Interviewer: The target is Elongation factor EFG domain-containing protein.

Target sequence: MVSACVSRCMLKALKLAGGQLLEPLMSLEITLGEEHLSPVLADLAQRRGAIHDVQTRHDNKVVLASVPLAEMMGYSTVLRTLTSGNGTFSLQLSSYEAMSSQDQNTLLRKMGGLA

Starting binder: PSPAVRRAVRLARRYVRLKREGGSRRRLRRTVNQMAQIIANASPDDARVIRRVLPRILAQAPHN

The predicted pose of the binder on its target:
């Protein structure tokens, strides 16, 4: 019988490589009514989102977050449902993903202790 | 496949090409932002196809 460890190690390596290659970190800005804030924040947490700030602008709340691109699939429909059609968002590549590969690797080593 | 899916695939392939050739960071950012817009606005049916197809294409990009 072929070692199950070899098969699992290969599968794990493919998942990790694919995940890192396929998940650029995106900056997300959401404008919504305060009554929708709690469900939108809860949904972002499920998407591995990091909330950076919640601001007040006129009668609205503005959420600033980072979310992996893969988690943004079909988000327009989800946000529309969570906010009863009144929420809007914008999405762009984060400053981390805009860094050079060298700067990214330096940051990852400092954060994770990886050599 | 829908026009949105076809465009997402073209953009994913452009991204991979730019990463392989050392393309400018400005063009990489633009390509990702265009892809992200399609992905976020995808219908449920298009999202299902994109989930299956795009990761395989993007996996061809170099890590660094």
């Amino acid at each position: 019988m072929v070692s199950a460890c070899v098969s699992r190690c290969m599968l794990k390596a493919l998942k990790l490589a694919g995940g890192q290659l396929l998940e650029p970190l995106m900056s997300l800005e959401i404008t919504l009514g305060e009554e929708h804030l709690s469900p939108v924040l809860a949904d972002l947490a499920q998407r591995r989102g990091a909330i950076h700030d919640v601001q007040t602008r006129h009668d609205n709340k503005v959420v600033l977050a980072s979310v992996p691109l893969a988690e943004m699939m079909g988000y327009s429909t989800v946000l529309r449902t969570l906010t009863s059609g009144n929420g809007t968002f914008s999405l762009q590549l984060s400053s981390y993903e805009a860094m050079s590969s060298q700067d990214q690797n330096t940051l990852l080593r400092k954060m994770g202790g990886l050599a | 496949p829908s026009p949105a899916v076809r465009r997402a695939v073209r953009l994913a392939r452009r991204y991979v090409r730019l990463k392989r050739e050392g393309g400018s960071r400005r063009r990489l950012r633009r390509t990702v932002n265009q892809m992200a817009q399609i992905i976020a606005n995808a219908s449920p049916d298009d999202a299902r196809v994109i989930r299956r197809v795009l990761p395989r294409i993007l996996a061809q990009a170099p890590h660094n």

Designer: All structures and binding outcomes here are computed rather than measured.

Interviewer: The binder's Ile39 lies against target Leu69 and Met73, with a backbone hydrogen bond to Gly74. What does Ile39Val do?

Designer: Predicted affinity hardly changes, so the parent sequence stays. Valine keeps those contacts, suggesting that a smaller branched hydrophobic residue suffices.

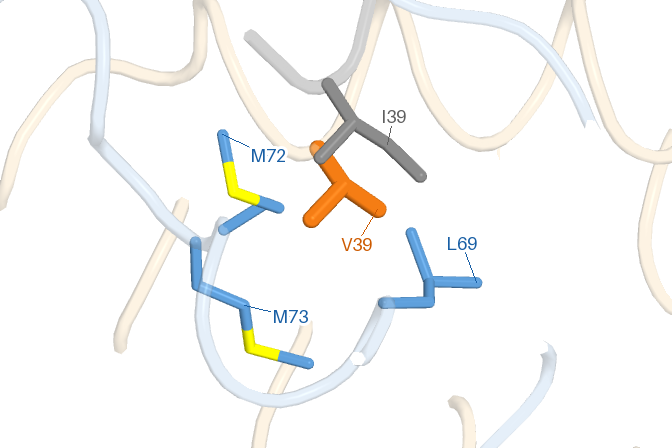
Ile39Val beside target Leu69, Met72 and Met73, with the old side chain gray, the new one orange and target residues blue. Each close-up shows one of several predicted models, with close polar atoms joined by dashes; the description keeps to bonds found in a majority of the models.

Interviewer: And Pro55Glu, where the binder's third helix grazes target Leu22?

Designer: Predicted affinity is similar, and proline stays. Glutamate rests against Leu22, and binder Arg51 gains a hydrogen bond to the target's Ala70 backbone, without evident benefit.

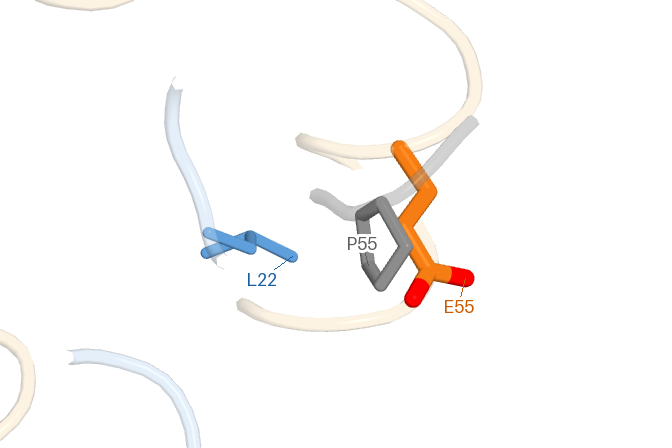
Pro55Glu near target Leu22.

Interviewer: What about Arg29Val, Ile39Thr and Ala40Phe in the second helix? Arg29 touches target Leu93, while Ala40 meets Phe89 and bonds to the Tyr75 and Ser76 backbone.

Designer: Predicted affinity decreases sharply, and no reliable pose emerges. Phenylalanine might crowd the backbone pairing, or threonine be too polar, but their effects aren't separated.

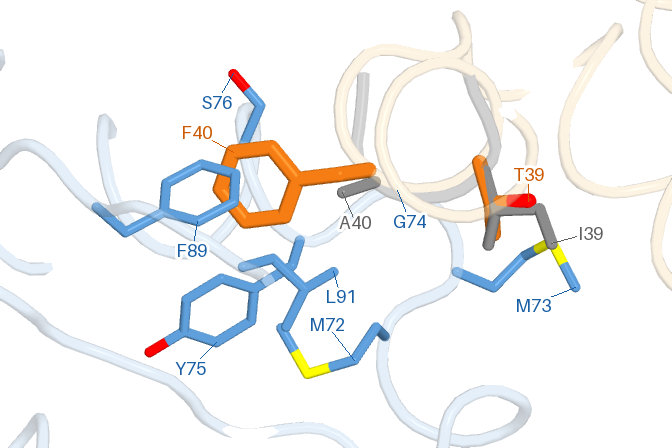
Ala40Phe and Ile39Thr overlaid on the parent's pose, near target Met73, Tyr75 and Phe89.

Interviewer: The binder's Ala59 brushes target Leu21 and Leu22. How does Ala59Met fare?

Designer: It decreases predicted affinity. The pose shifts, bringing binder Ala36 against target Met26, while the new methionine finds no lasting partner. It may be too long to fit.

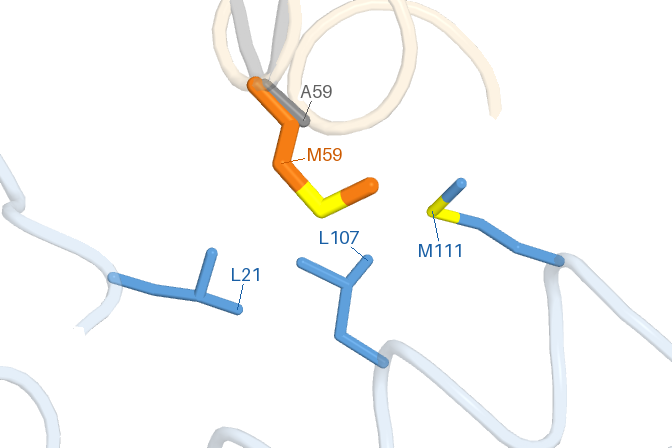
Ala59Met near target Leu21, Leu107 and Met111, with the old binder overlaid on the new pose.

Interviewer: What of Arg29Met, Asn33Val and His63Tyr? The original residues touch target Leu93, Gln92 and Leu21, respectively, and Asn33 hydrogen-bonds to Leu93's backbone.

Designer: There is a large decrease in predicted affinity, and the binder's placement is uncertain. Valine's side chain cannot make that bond, one possible cause among several.

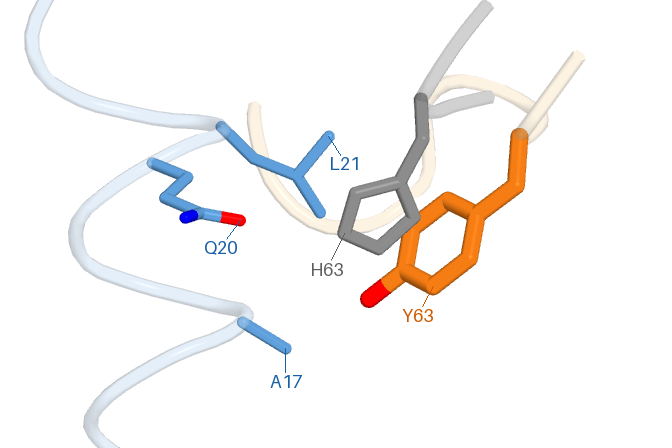
His63Tyr superimposed on the parent's pose, beside target Ala17, Gln20 and Leu21.

Interviewer: And Ala47Phe, Pro55Met and Ala59Pro? Ala47 skims target Met73, and the other two lightly touch Leu22.

Designer: Predicted affinity decreases greatly, with no dependable pose. Proline at 59 could disrupt the helix, though any of the three may contribute.

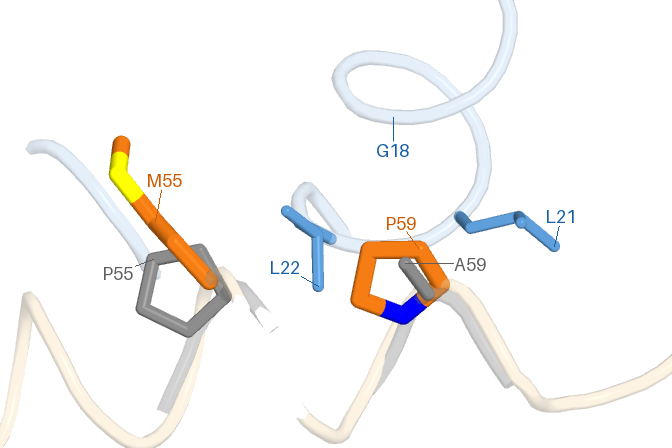
Pro55Met and Ala59Pro placed on the parent's pose, near target Leu21 and Leu22.

Interviewer: What does Ala47Gln alone make of that light contact with target Met73?

Designer: Predicted affinity increases, and this becomes the parent sequence. Glutamine settles against Met73, probably because it reaches farther, and binder His63 gains contact with target Leu22.

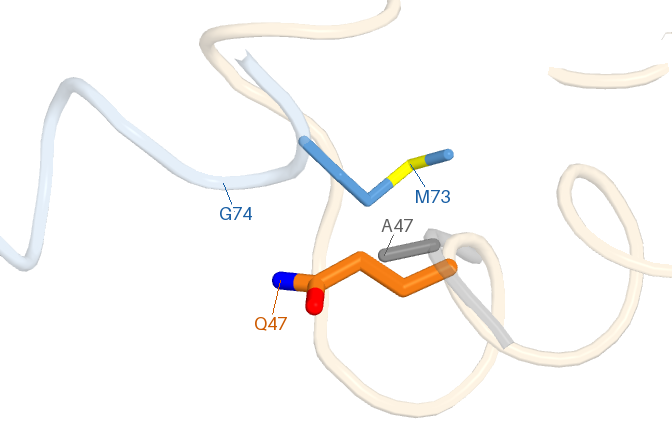
Ala47Gln beside target Met73 and Gly74.

Interviewer: How about Ile39Gln, at the position facing target Leu69 and Met73?

Designer: Predicted affinity decreases steeply. The binder sits differently, with glutamine hydrogen-bonding to target Ser38 and touching Ala42. Since valine is tolerated, the original patch probably needs a nonpolar partner.

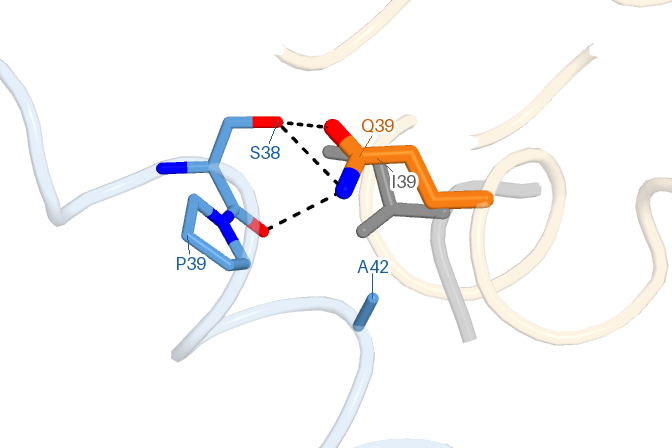
Ile39Gln near target Ser38, Pro39 and Ala42, with the old binder overlaid on the new pose.

Interviewer: The binder's Ile50 also touches target Met73. What follows from Ile50Leu?

Designer: An increase in predicted affinity, so leucine joins the parent sequence. It still meets Met73, while binder Tyr15 now reaches target Pro24. Different branching may let the helices seat better.

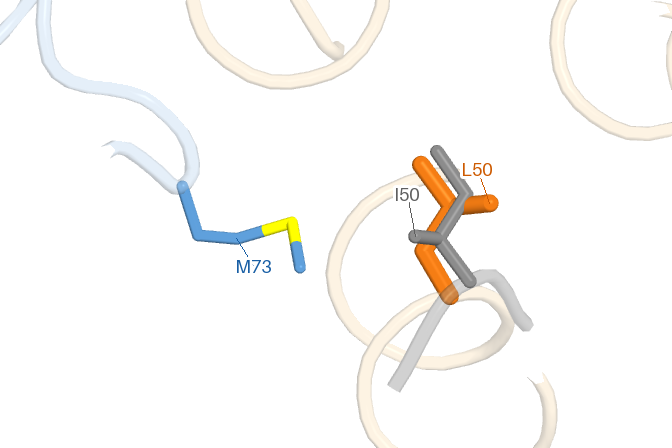
Ile50Leu next to target Met73.

Interviewer: And Asn64Gln, where the binder's last residue hydrogen-bonds to target Gln104?

Designer: Predicted affinity holds steady, and asparagine stays. Glutamine makes a backbone hydrogen bond to target Ser101 instead, perhaps an even trade.

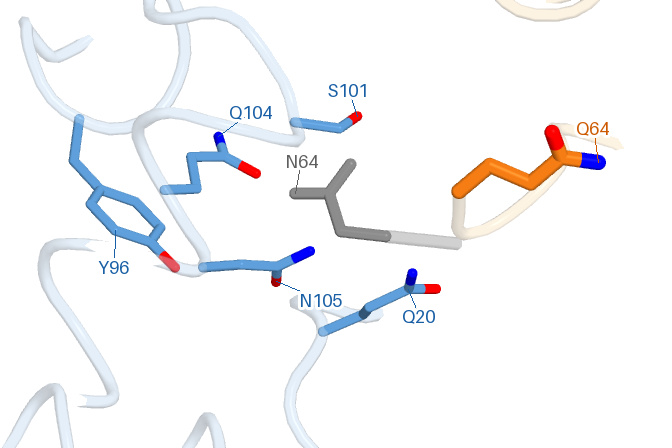
Asn64Gln near target Ser101 and Gln104.

Interviewer: Consider Arg25Ala, Ala40Val and Gln47Ala. Arg25 lies along target Ala98, Met99 and Ser100, Ala40 against Phe89, and Gln47 over Met73 and Gly74.

Designer: This variant decreases predicted affinity. Valine keeps the backbone bonds and adds contact with target Tyr75, but both alanines make only glancing contact, and binder His63 leaves target Leu22. Undoing the earlier gain at 47 probably contributes.

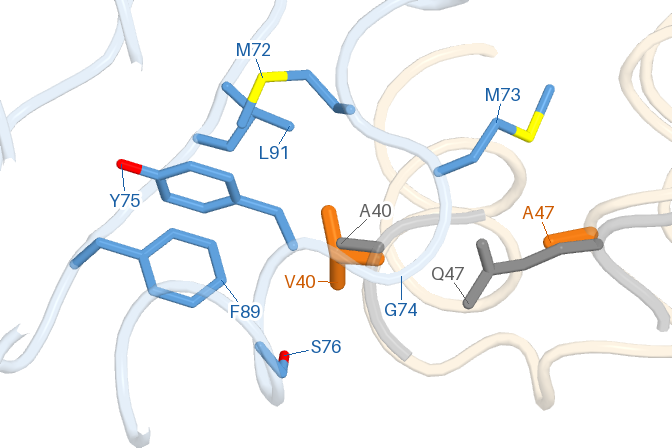
Ala40Val and Gln47Ala with target Met73, Tyr75, Ser76 and Phe89.

Interviewer: What about Arg25Met at that same stretch, with Leu50Phe and Arg51Ile, both at contacts with target Met73?

Designer: Predicted affinity decreases markedly. With no trustworthy pose, contacts cannot explain it, though an aromatic ring might crowd Met73.

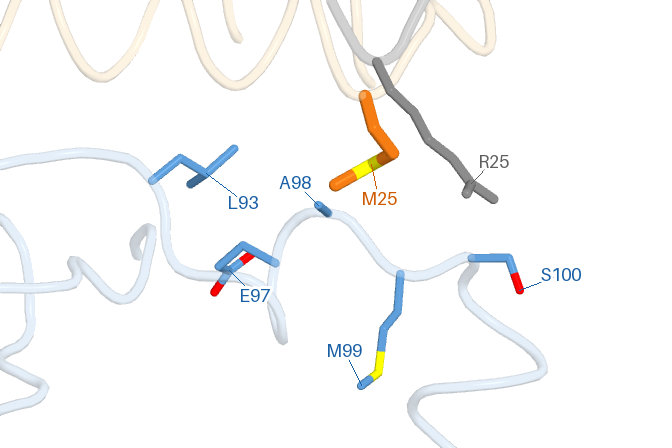
Arg25Met overlaid on the parent's pose, near target Ala98, Met99 and Ser100.

Interviewer: And Tyr15His, Arg56Gln and His63Asn? Tyr15 touches target Pro24, Arg56 has no regular partner, and His63 meets Gln20 and Leu22.

Designer: Together they increase predicted affinity and enter the parent sequence. His15 touches and hydrogen-bonds to target Tyr96, Gln56 meets Met111, and Asn63 bonds to Gln20's backbone while retaining Leu22. Binder Ala36 and Pro55 also gain target Met26 and Leu107, respectively. The new hydrogen bonds plausibly help, but no single replacement can take credit.

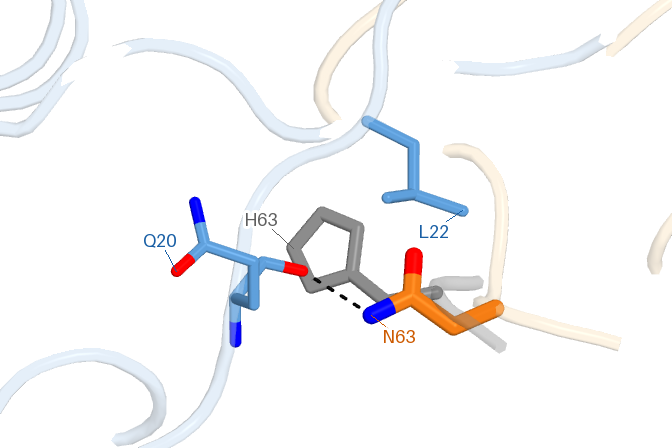
His63Asn beside target Gln20 and Leu22, with the old binder overlaid on the new pose.

Interviewer: How do Ala36Gly, Gln47Glu and Gln60Met fare? Ala36 contacts target Met26, Gln47 covers Met73 and Gly74, and Gln60 has no stable contact.

Designer: Predicted affinity is about level, so none is kept. Glycine loses Met26, glutamate retains Met73, methionine grazes Met111, and binder Leu54 gains target Met73. Losses and gains may cancel.

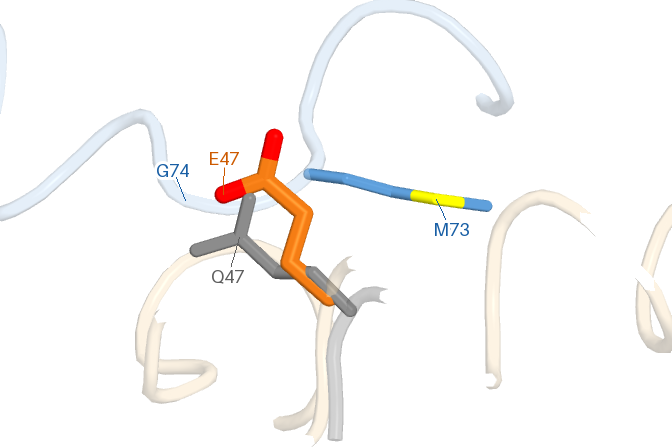
Gln47Glu near target Met73 and Gly74.

Interviewer: The binder's Met35 rests on target Leu69. What does Met35Trp do?

Designer: It greatly decreases predicted affinity. Tryptophan still touches Leu69, but binder Ala36 loses target Met26, and Ile39 loses target Met72. The bulky ring may prop the helix away.

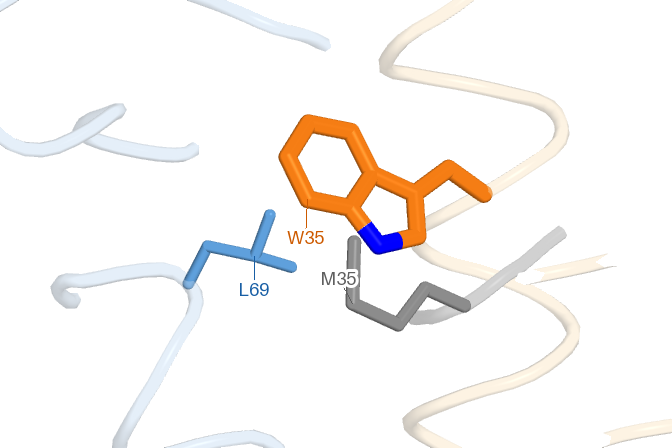
Met35Trp beside target Leu69.

Interviewer: And Pro3Arg, Asn41Asp and Gln60Glu? Only Asn41 has a consistent partner, hydrogen-bonding to target Ser76.

Designer: There is little change in predicted affinity, and the parent sequence stands. Aspartate preserves the bond, probably as an acceptor, and the other two remain unengaged. Binder Pro55 and Gln56 lose target Leu107 and Met111 without apparent cost.

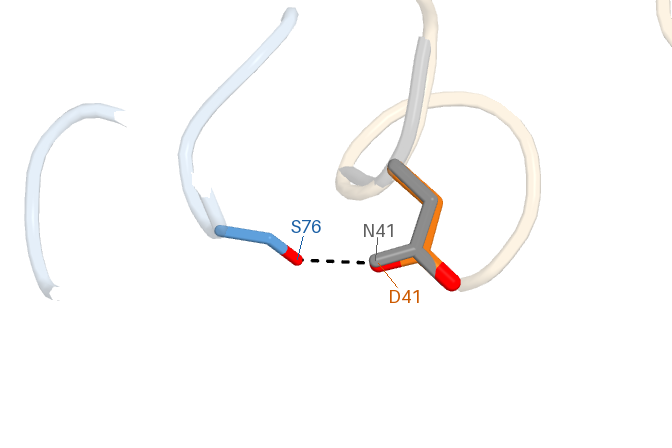
Asn41Asp next to target Ser76.

Interviewer: What about Ala59Phe, where alanine now skims target Leu21, Leu107 and Met111?

Designer: Predicted affinity decreases. The ring contacts target Leu21, Glu23 and Leu107, but binder Asn63 loses its hold on Gln20 and Leu22. As with methionine, bulk here seems to disturb the surrounding fit.

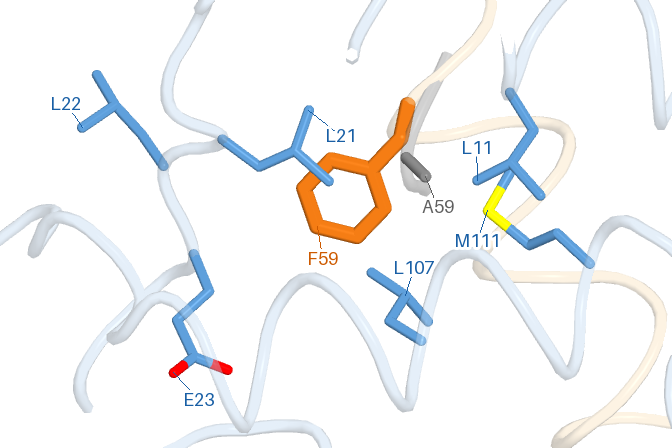
Ala59Phe among target Leu21, Leu22, Glu23 and Leu107.

Interviewer: And Val49Ala, at a binder position without persistent target contact?

Designer: Predicted affinity is essentially unchanged, so valine stays. Alanine is likewise unengaged, which may explain the tolerance, although binder Pro55 loses target Leu107.

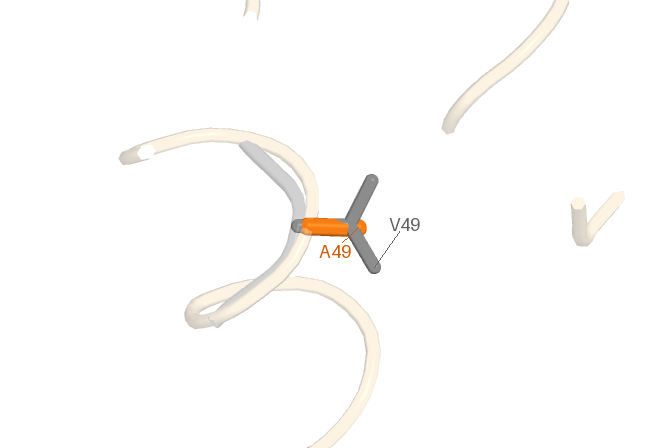
Val49Ala, with no target residue close enough to draw.

Interviewer: Which design comes out best overall?

Designer: The one carrying Tyr15His, Ala47Gln, Ile50Leu, Arg56Gln and His63Asn. Its predicted affinity is far above the starting binder's, and its interface is modelled with confidence.

Final sequence: PSPAVRRAVRLARRHVRLKREGGSRRRLRRTVNQMAQIIANASPDDQRVLRRVLPQILAQAPNN

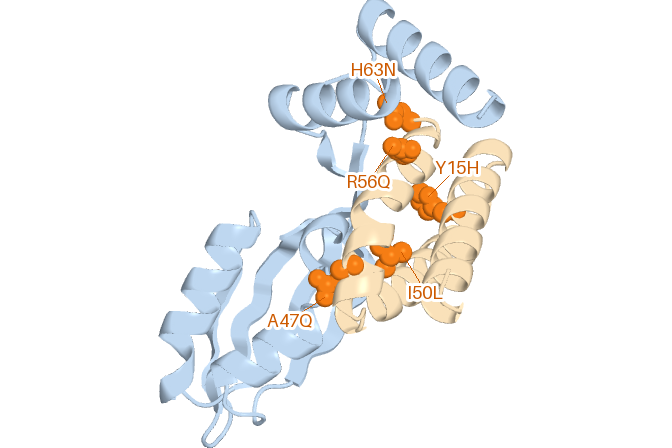
The final complex, with the target pale blue, the binder pale orange and side chains that differ from the start as orange spheres.

Interviewer: What does this target want from a binder?

Designer: The predictions favor a closely seated second helix with modest hydrophobic side chains: Val32 and Ala36 against target Met26, Met35 against Leu69, and isoleucine or valine at 39 against Leu69 and Met73. The binder's backbone at 39 and 40 pairs with target Gly74 through Ser76. Flanking hydrogen bonds come from Asn33 and from asparagine or aspartate at 41.

Around target Met73, they favor glutamine's reach at 47 and leucine at 50, alongside binder Arg51. At the edges, polar His15, Gln56 and Asn63 are favored as a set, meeting target Tyr96, Met111 and Gln20.

They argue against a polar residue at 39, tryptophan at 35 and large side chains at 59, where even added contacts can accompany weaker predicted binding.